The target was a DNA-binding response regulator from Thermodesulfobacteriota, possibly a single domain of it: MIRIIIVDDHPIFRMGMKELLNQERDFSVCGLAEDIAGARIALAKHKPDVALVDISLSKENGLDLVKEIASHHKNIAVLVLSLHDESVWAERAIRAGAKGYVMKKQASASVITAVRNIMDGKIHLSPEIASILHDKLESGNN

The starting binder was a nanobody, numbered sequentially along its chain: QVQLQESGGGLVQAGGSLRLSCAASGSVSENDYMGWYRQAPGKQREFVAISHLDEKFVAGSVKGRFTISRDNAKNTVYLQMNSLEPEDTAVYYCNVANDEDRYWGQGTQVTVSA

Every structure and outcome below was computed, and none was measured.

## Mutant 1: positions 50 and 57

With p.Ile50Val + p.Phe57Trp, both in the binder's CDR2, predicted binding was greatly reduced from that of the starting design, the first incumbent. Ile50 had rested against the target's Ile12 and Met15, while Phe57 lay across its Phe13, Gly16, Met17 and Ser108. The mutant had no reliable binding pose. Shortening one hydrophobic side chain and enlarging another may have spoiled a close fit, though either could have been responsible.

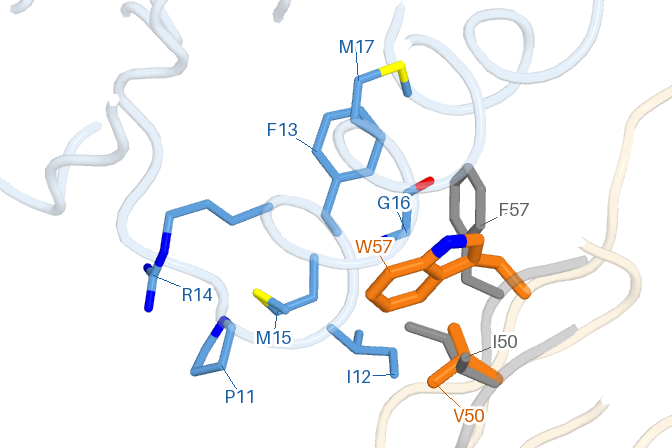
The p.Ile50Val + p.Phe57Trp mutant laid onto the earlier pose, with old side chains in gray, new ones in orange and target residues, including Ile12, Phe13, Met15 and Gly16, in blue. Each close-up shows one of several predicted models, with close polar atoms joined by dashes; the text goes by what most predictions agree on, which may be fewer bonds.

## Mutant 2: positions 33 and 55

The pair p.Tyr33Phe + p.Glu55Asp came out ahead in the prediction and became the incumbent. In CDR1, Phe33 kept tyrosine's contacts with the target's Ile12 and Met15 and added Pro11, all nonpolar partners suited to a ring without a hydroxyl. In CDR2, the shorter Asp55 still met Ile12 but lost glutamate's hydrogen bond to the target's His10. Nearby, the binder's His52 gained contact with Pro11, and its Phe57 with Ile12. This comparison alone could not divide the credit.

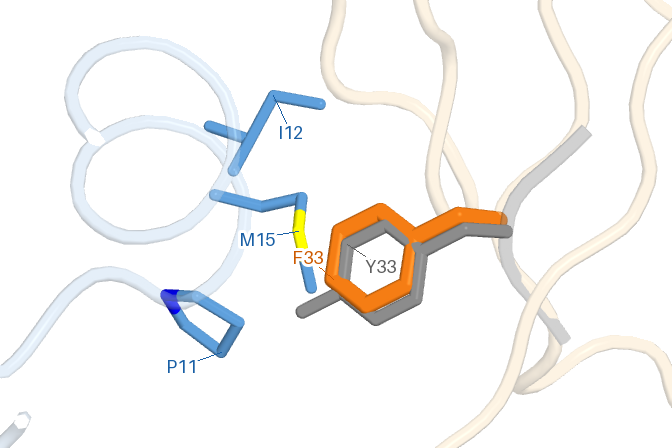
The p.Tyr33Phe substitution beside the target's Pro11, Ile12 and Met15.

## Mutant 3: position 57

On its own, p.Phe57Ser fell far behind in the prediction. The ring had covered the target's Ile12, Phe13, Gly16, Met17 and Ser108, and without it no dependable pose emerged. Glycine has no side chain, so Gly16 leaves room for a broad, flat group to lie against the helix. A small, polar serine presumably could not fill that space.

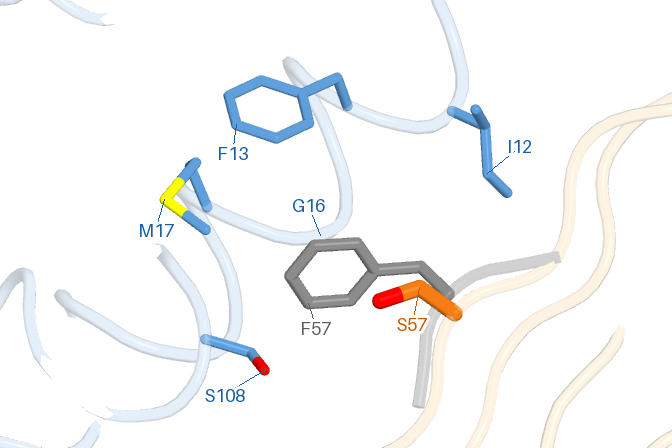
The p.Phe57Ser mutant laid onto the earlier pose, near the target's Phe13, Gly16 and Met17.

## Mutant 4: positions 57 and 102

Predicted binding dropped sharply with p.Phe57Met + p.Arg102Lys, and the mutant could not be placed convincingly. Methionine is hydrophobic but lacks the flat face that Phe57 had presented around the target's Gly16. In CDR3, Arg102 had formed a salt bridge with the target's Glu19; lysine keeps the charge but has less reach and fewer hydrogen-bonding options. Either difference might have mattered.

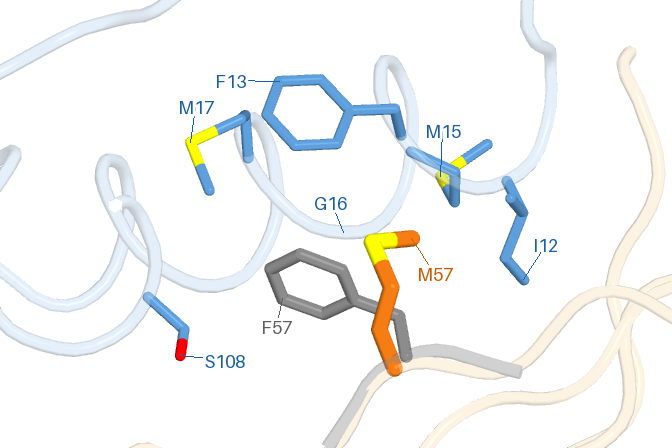
The p.Phe57Met substitution laid onto the earlier pose, near the target's Phe13, Gly16 and Met17.

## Mutant 5: positions 33, 51 and 58

The combination p.Phe33Ile + p.Ser51Phe + p.Val58Ile finished far behind the incumbent in the prediction. Phe33 had covered the target's Pro11, Ile12 and Met15, whereas Ser51 and Val58 in CDR2 had only grazed Ile12 and Ser108, respectively. No trustworthy pose remained. Losing the ring at 33 was one plausible cause, and crowding CDR2 with larger side chains was another.

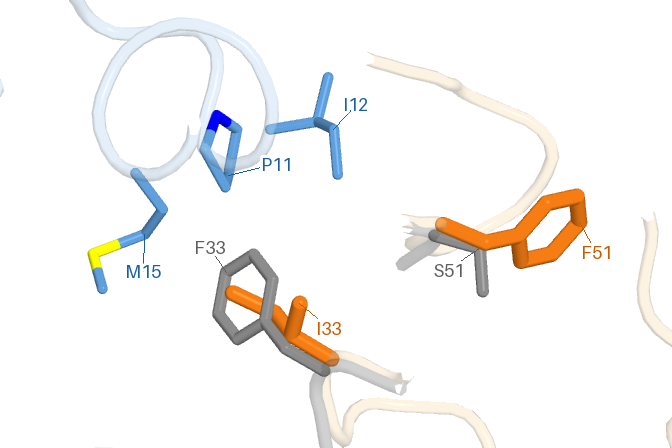
The p.Phe33Ile and p.Ser51Phe substitutions with the target's Pro11, Ile12 and Met15.

## Mutant 6: positions 33 and 50

For p.Phe33Asn + p.Ile50Val, predicted binding was much reduced, and the pose was uncertain. Both original side chains had leaned on the target's Ile12 and Met15. A polar asparagine and a shorter valine probably offered too little hydrophobic surface to that shared patch.

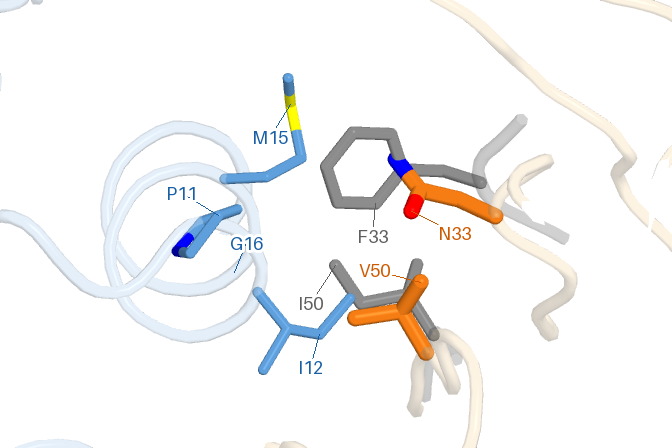
The p.Phe33Asn and p.Ile50Val substitutions near the target's Pro11, Ile12, Met15 and Gly16.

## Mutant 7: position 33

The reversion p.Phe33Tyr came out behind in the prediction. Tyr33 still met the target's Ile12 and Met15, but exchanged nonpolar contact with Pro11 for a hydrogen bond to its backbone. The binder's Gly60 also gained a backbone hydrogen bond with the target's Ser108, while His52 lost Pro11 and Phe57 lost Ile12.

Because Asp55 stayed in place, this mutant isolated the preference for phenylalanine at 33. The new hydrogen bonds apparently did not make up for the looser packing.

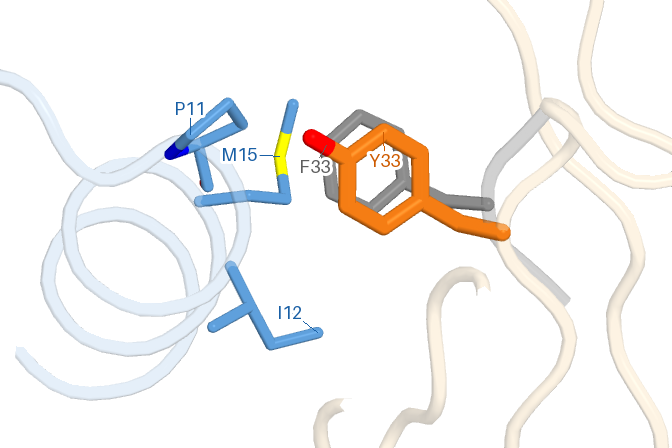
The p.Phe33Tyr substitution beside the target's Pro11, Ile12 and Met15.

## Mutant 8: position 52

Predicted binding was improved by p.His52Arg in CDR2, which was carried into the new incumbent. Like histidine, arginine lay against the target's Pro11, and the binder's Phe57 lost its contact with Ile12. Arginine's long side chain may have suited the proline ring better, but the contacts did not explain the gain.

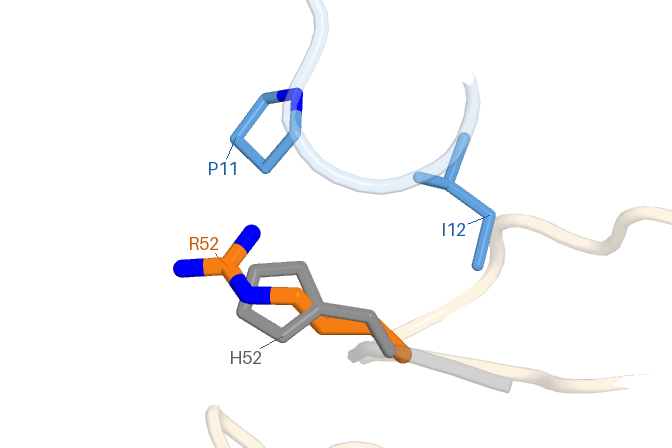
The p.His52Arg substitution next to the target's Pro11 and Ile12.

## Mutant 9: positions 51, 52 and 58

Together, p.Ser51Trp + p.Arg52Ser + p.Val58Asn greatly reduced predicted binding and left no credible pose. In the incumbent, Ser51 had brushed the target's Ile12, Arg52 had met Pro11, and the backbone of Val58 had hydrogen-bonded to Ser108. Asparagine could in principle keep a backbone bond, but these changes in size and polarity may have reshaped CDR2.

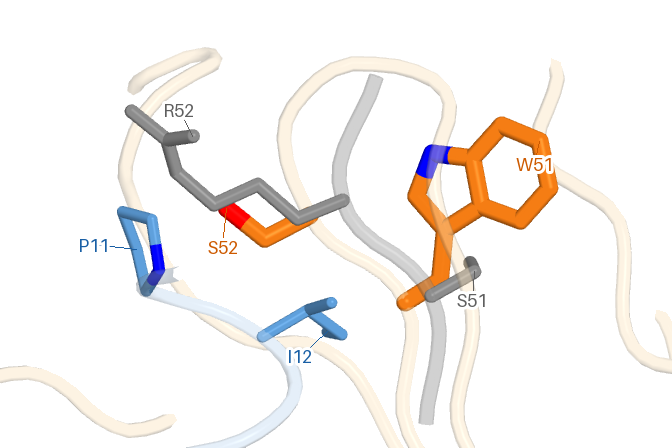
The p.Arg52Ser and p.Ser51Trp substitutions with the target's Pro11 and Ile12.

## Mutant 10: positions 33 and 57

The prediction put p.Phe33Trp + p.Phe57Tyr far behind, with no well-defined pose. Phe33 had fitted against the target's Pro11, Ile12 and Met15, and Phe57 against Phe13, Gly16, Met17 and Ser108. Both replacements were aromatic, so a ring at each site was evidently not enough. Tryptophan's bulk or tyrosine's hydroxyl may have been hard to accommodate.

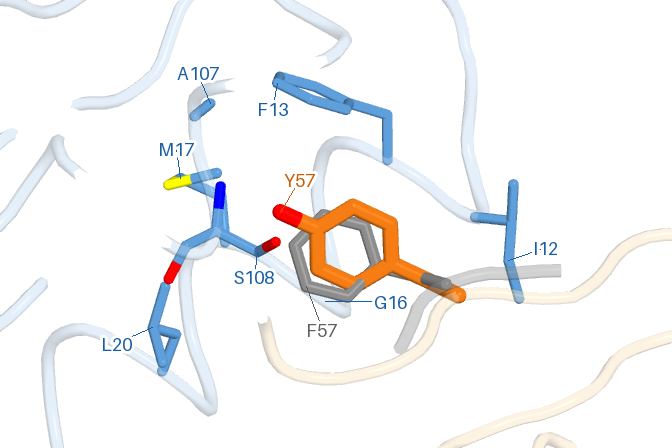
The p.Phe57Tyr substitution among the target's Phe13, Gly16, Met17 and Ser108.

## Mutant 11: positions 52 and 58

With p.Arg52Gly + p.Val58Tyr, predicted binding was far weaker than the incumbent's. Gly52 gave up the target's Pro11 and only skimmed Ile12, while Tyr58 preserved the backbone hydrogen bond to Ser108. The binder's Asp55 gained packing and a hydrogen bond with the target's His10, and its Gln44 settled against Arg25. These gains did not compensate, perhaps because Pro11 was less covered or glycine loosened the loop, although Tyr58 could also have contributed.

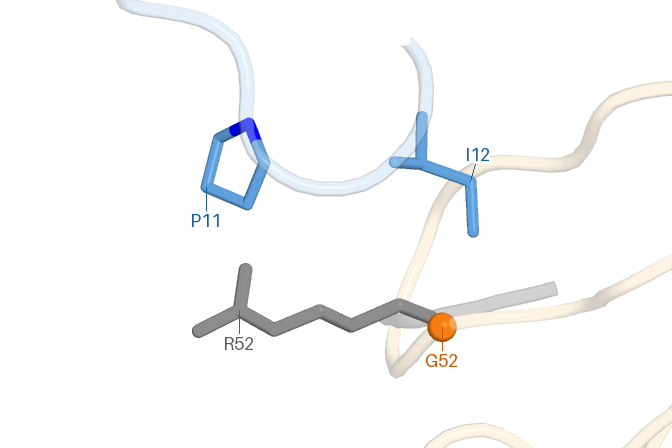
The p.Arg52Gly substitution near the target's Pro11 and Ile12.

## Mutant 12: positions 51, 58 and 97

The triple p.Ser51Thr + p.Val58Ala + p.Ala97Phe came out ahead in the prediction, and all three were carried forward in the new incumbent. Thr51 remained at the fringe of the target's Ile12, and Ala58 kept the backbone hydrogen bond to Ser108. In CDR3, Ala97 had hardly reached Met15, but Phe97 pressed against both Met15 and Glu19. The binder's framework residue Phe47 also gained the target's Leu20, and Ile50 gained Gly16.

A ring filling spare room beside the helix was a plausible explanation, but none of the substitutions was tested alone.

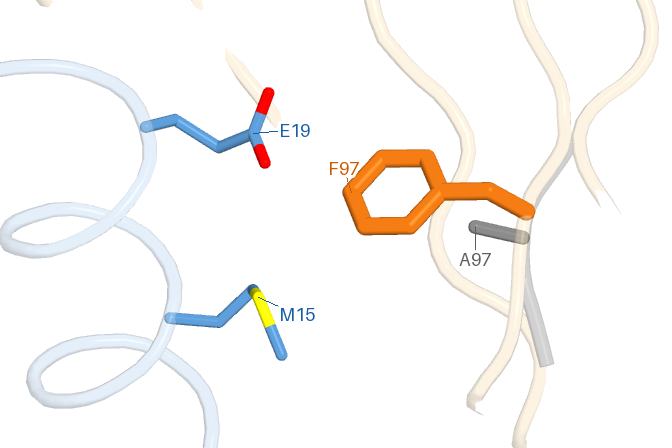
The p.Ala97Phe substitution beside the target's Met15 and Glu19.

## Mutant 13: position 52

Predicted binding was reduced by p.Arg52Ile. Isoleucine met the target's Ile12 instead of Pro11, and the binder's Phe57 regained contact with Ile12 as well. That residue already had several binder partners, so covering it further may have been worth less than reaching Pro11.

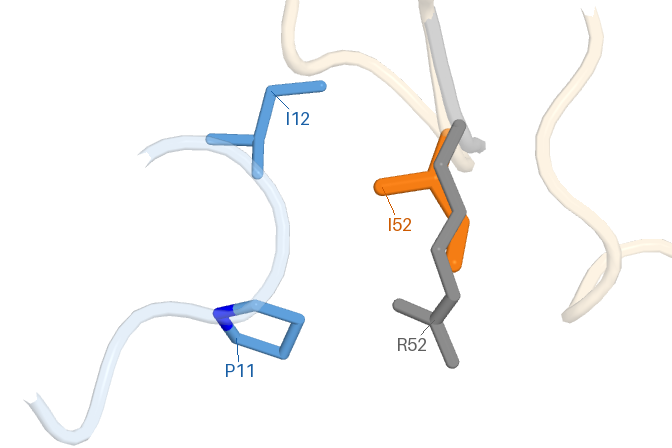
The p.Arg52Ile substitution next to the target's Pro11 and Ile12.

## Mutant 14: positions 52, 57 and 59

The set p.Arg52Ile + p.Phe57Val + p.Ala59Asn trailed far behind in the prediction. Ile52 again traded the target's Pro11 for Ile12. Val57 reached Ile12 and Gly16 but lost Phe13, Met17 and Ser108. In the same loop, Ala59 had lightly touched Leu20 and Ser108, and Asn59 brushed only Leu20. The drop exceeded that from p.Arg52Ile alone, consistent with the cost of losing the ring at 57, though Asn59 may have shared the blame.

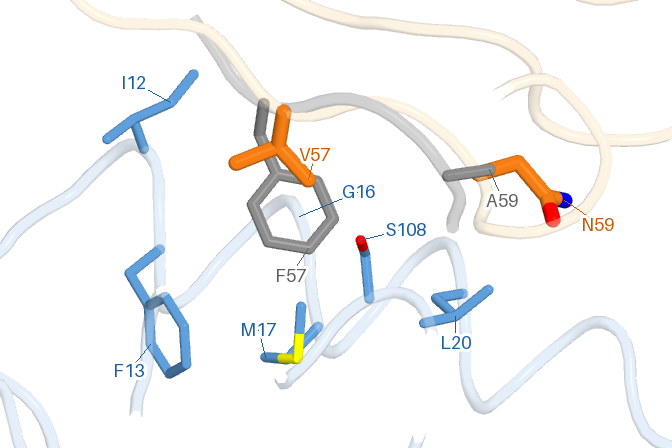
The p.Phe57Val and p.Ala59Asn substitutions near the target's Phe13, Gly16, Met17, Leu20 and Ser108.

## Mutant 15: positions 52, 56 and 59

Three CDR2 substitutions, p.Arg52Lys + p.Lys56Arg + p.Ala59Leu, came out behind in the prediction. Lys52 made only glancing contact with the target's Pro11 and Ile12. Arg56 and Leu59 stayed as peripheral as their predecessors, near Ile12 and near Leu20 and Ser108, respectively, while the binder's Phe47 lost Leu20. Keeping the charge at 52 did not keep the packing, which may account for part of the decline.

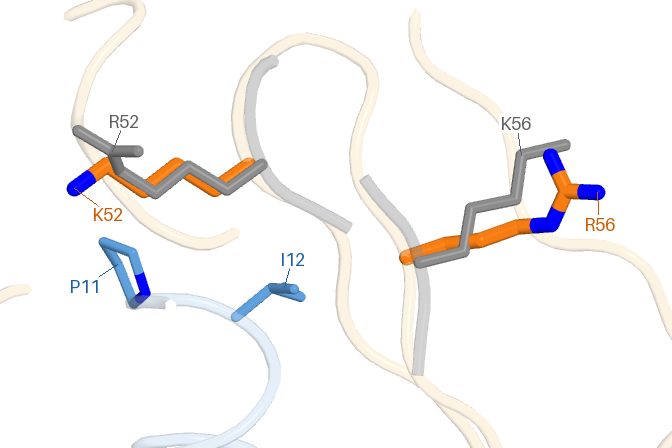
The p.Arg52Lys and p.Lys56Arg substitutions with the target's Pro11 and Ile12.

## Mutant 16: position 102

With p.Arg102Leu alone, predicted binding was greatly reduced. Leucine could not form arginine's salt bridge to the target's Glu19, and no reliable pose was found. That charge pair probably helped anchor the binder, and the earlier lysine mutant, which also changed Phe57, left open whether another cation could serve.

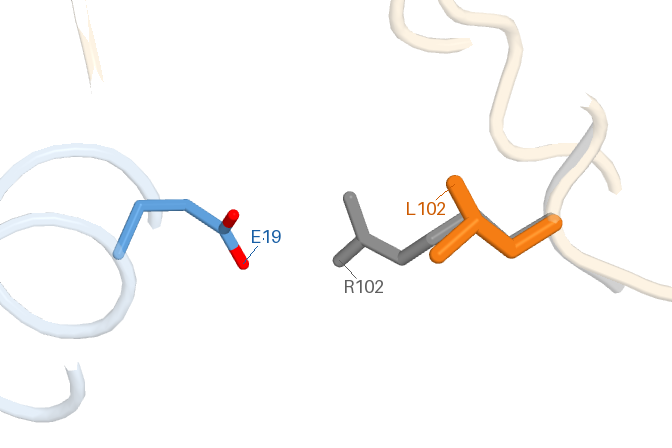
The p.Arg102Leu mutant laid onto the earlier pose, beside the target's Glu19.

## The overall best design

Mutant 12 was the best, far ahead of the start in predicted binding and with a confidently modelled interface. It carried p.Tyr33Phe + p.Ser51Thr + p.His52Arg + p.Glu55Asp + p.Val58Ala + p.Ala97Phe.

Its sequence was: QVQLQESGGGLVQAGGSLRLSCAASGSVSENDFMGWYRQAPGKQREFVAITRLDDKFAAGSVKGRFTISRDNAKNTVYLQMNSLEPEDTAVYYCNVFNDEDRYWGQGTQVTVSA

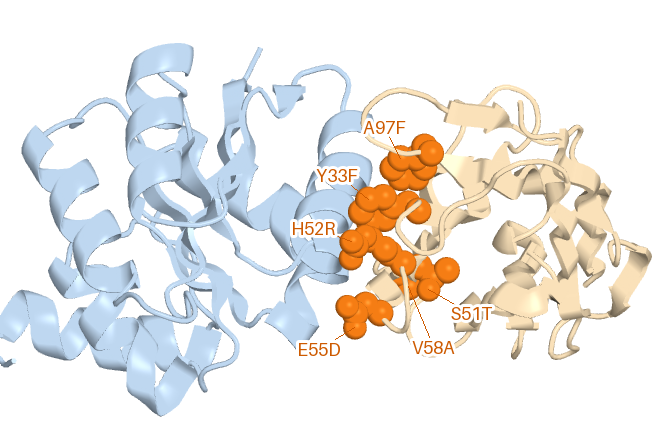
The final complex, with the target in pale blue, the binder in pale orange and side chains that differ from the start as orange spheres.

## What the target asked of a binder

The predictions favored close hydrophobic cover of the target's helical surface from Pro11 to Leu20. On the binder, that meant Phe57 across Phe13, Gly16 and Met17, Phe33 against Pro11, Ile12 and Met15, and Arg52 reaching Pro11. Ile50, Phe47 and Phe97 extended the cover, although their individual contributions were never isolated.

Among polar contacts, the predictions most clearly favored Arg102 paired with the target's Glu19. The best model also had hydrogen bonds from the binder's Tyr37 to Glu19, Lys63 to the backbone of Lys105, the Phe47 backbone to Gln23, and the Ala58 and Gly60 backbones to Ser108.

The predictions disfavored tyrosine at 33, isoleucine at 52, leucine at 102 and every mutant that replaced Phe57. Bulky residues at 51 and valine at 50 appeared only in combinations that fell far behind, making them suspect. Added hydrogen bonds did not rescue mutants that gave up packing against Pro11.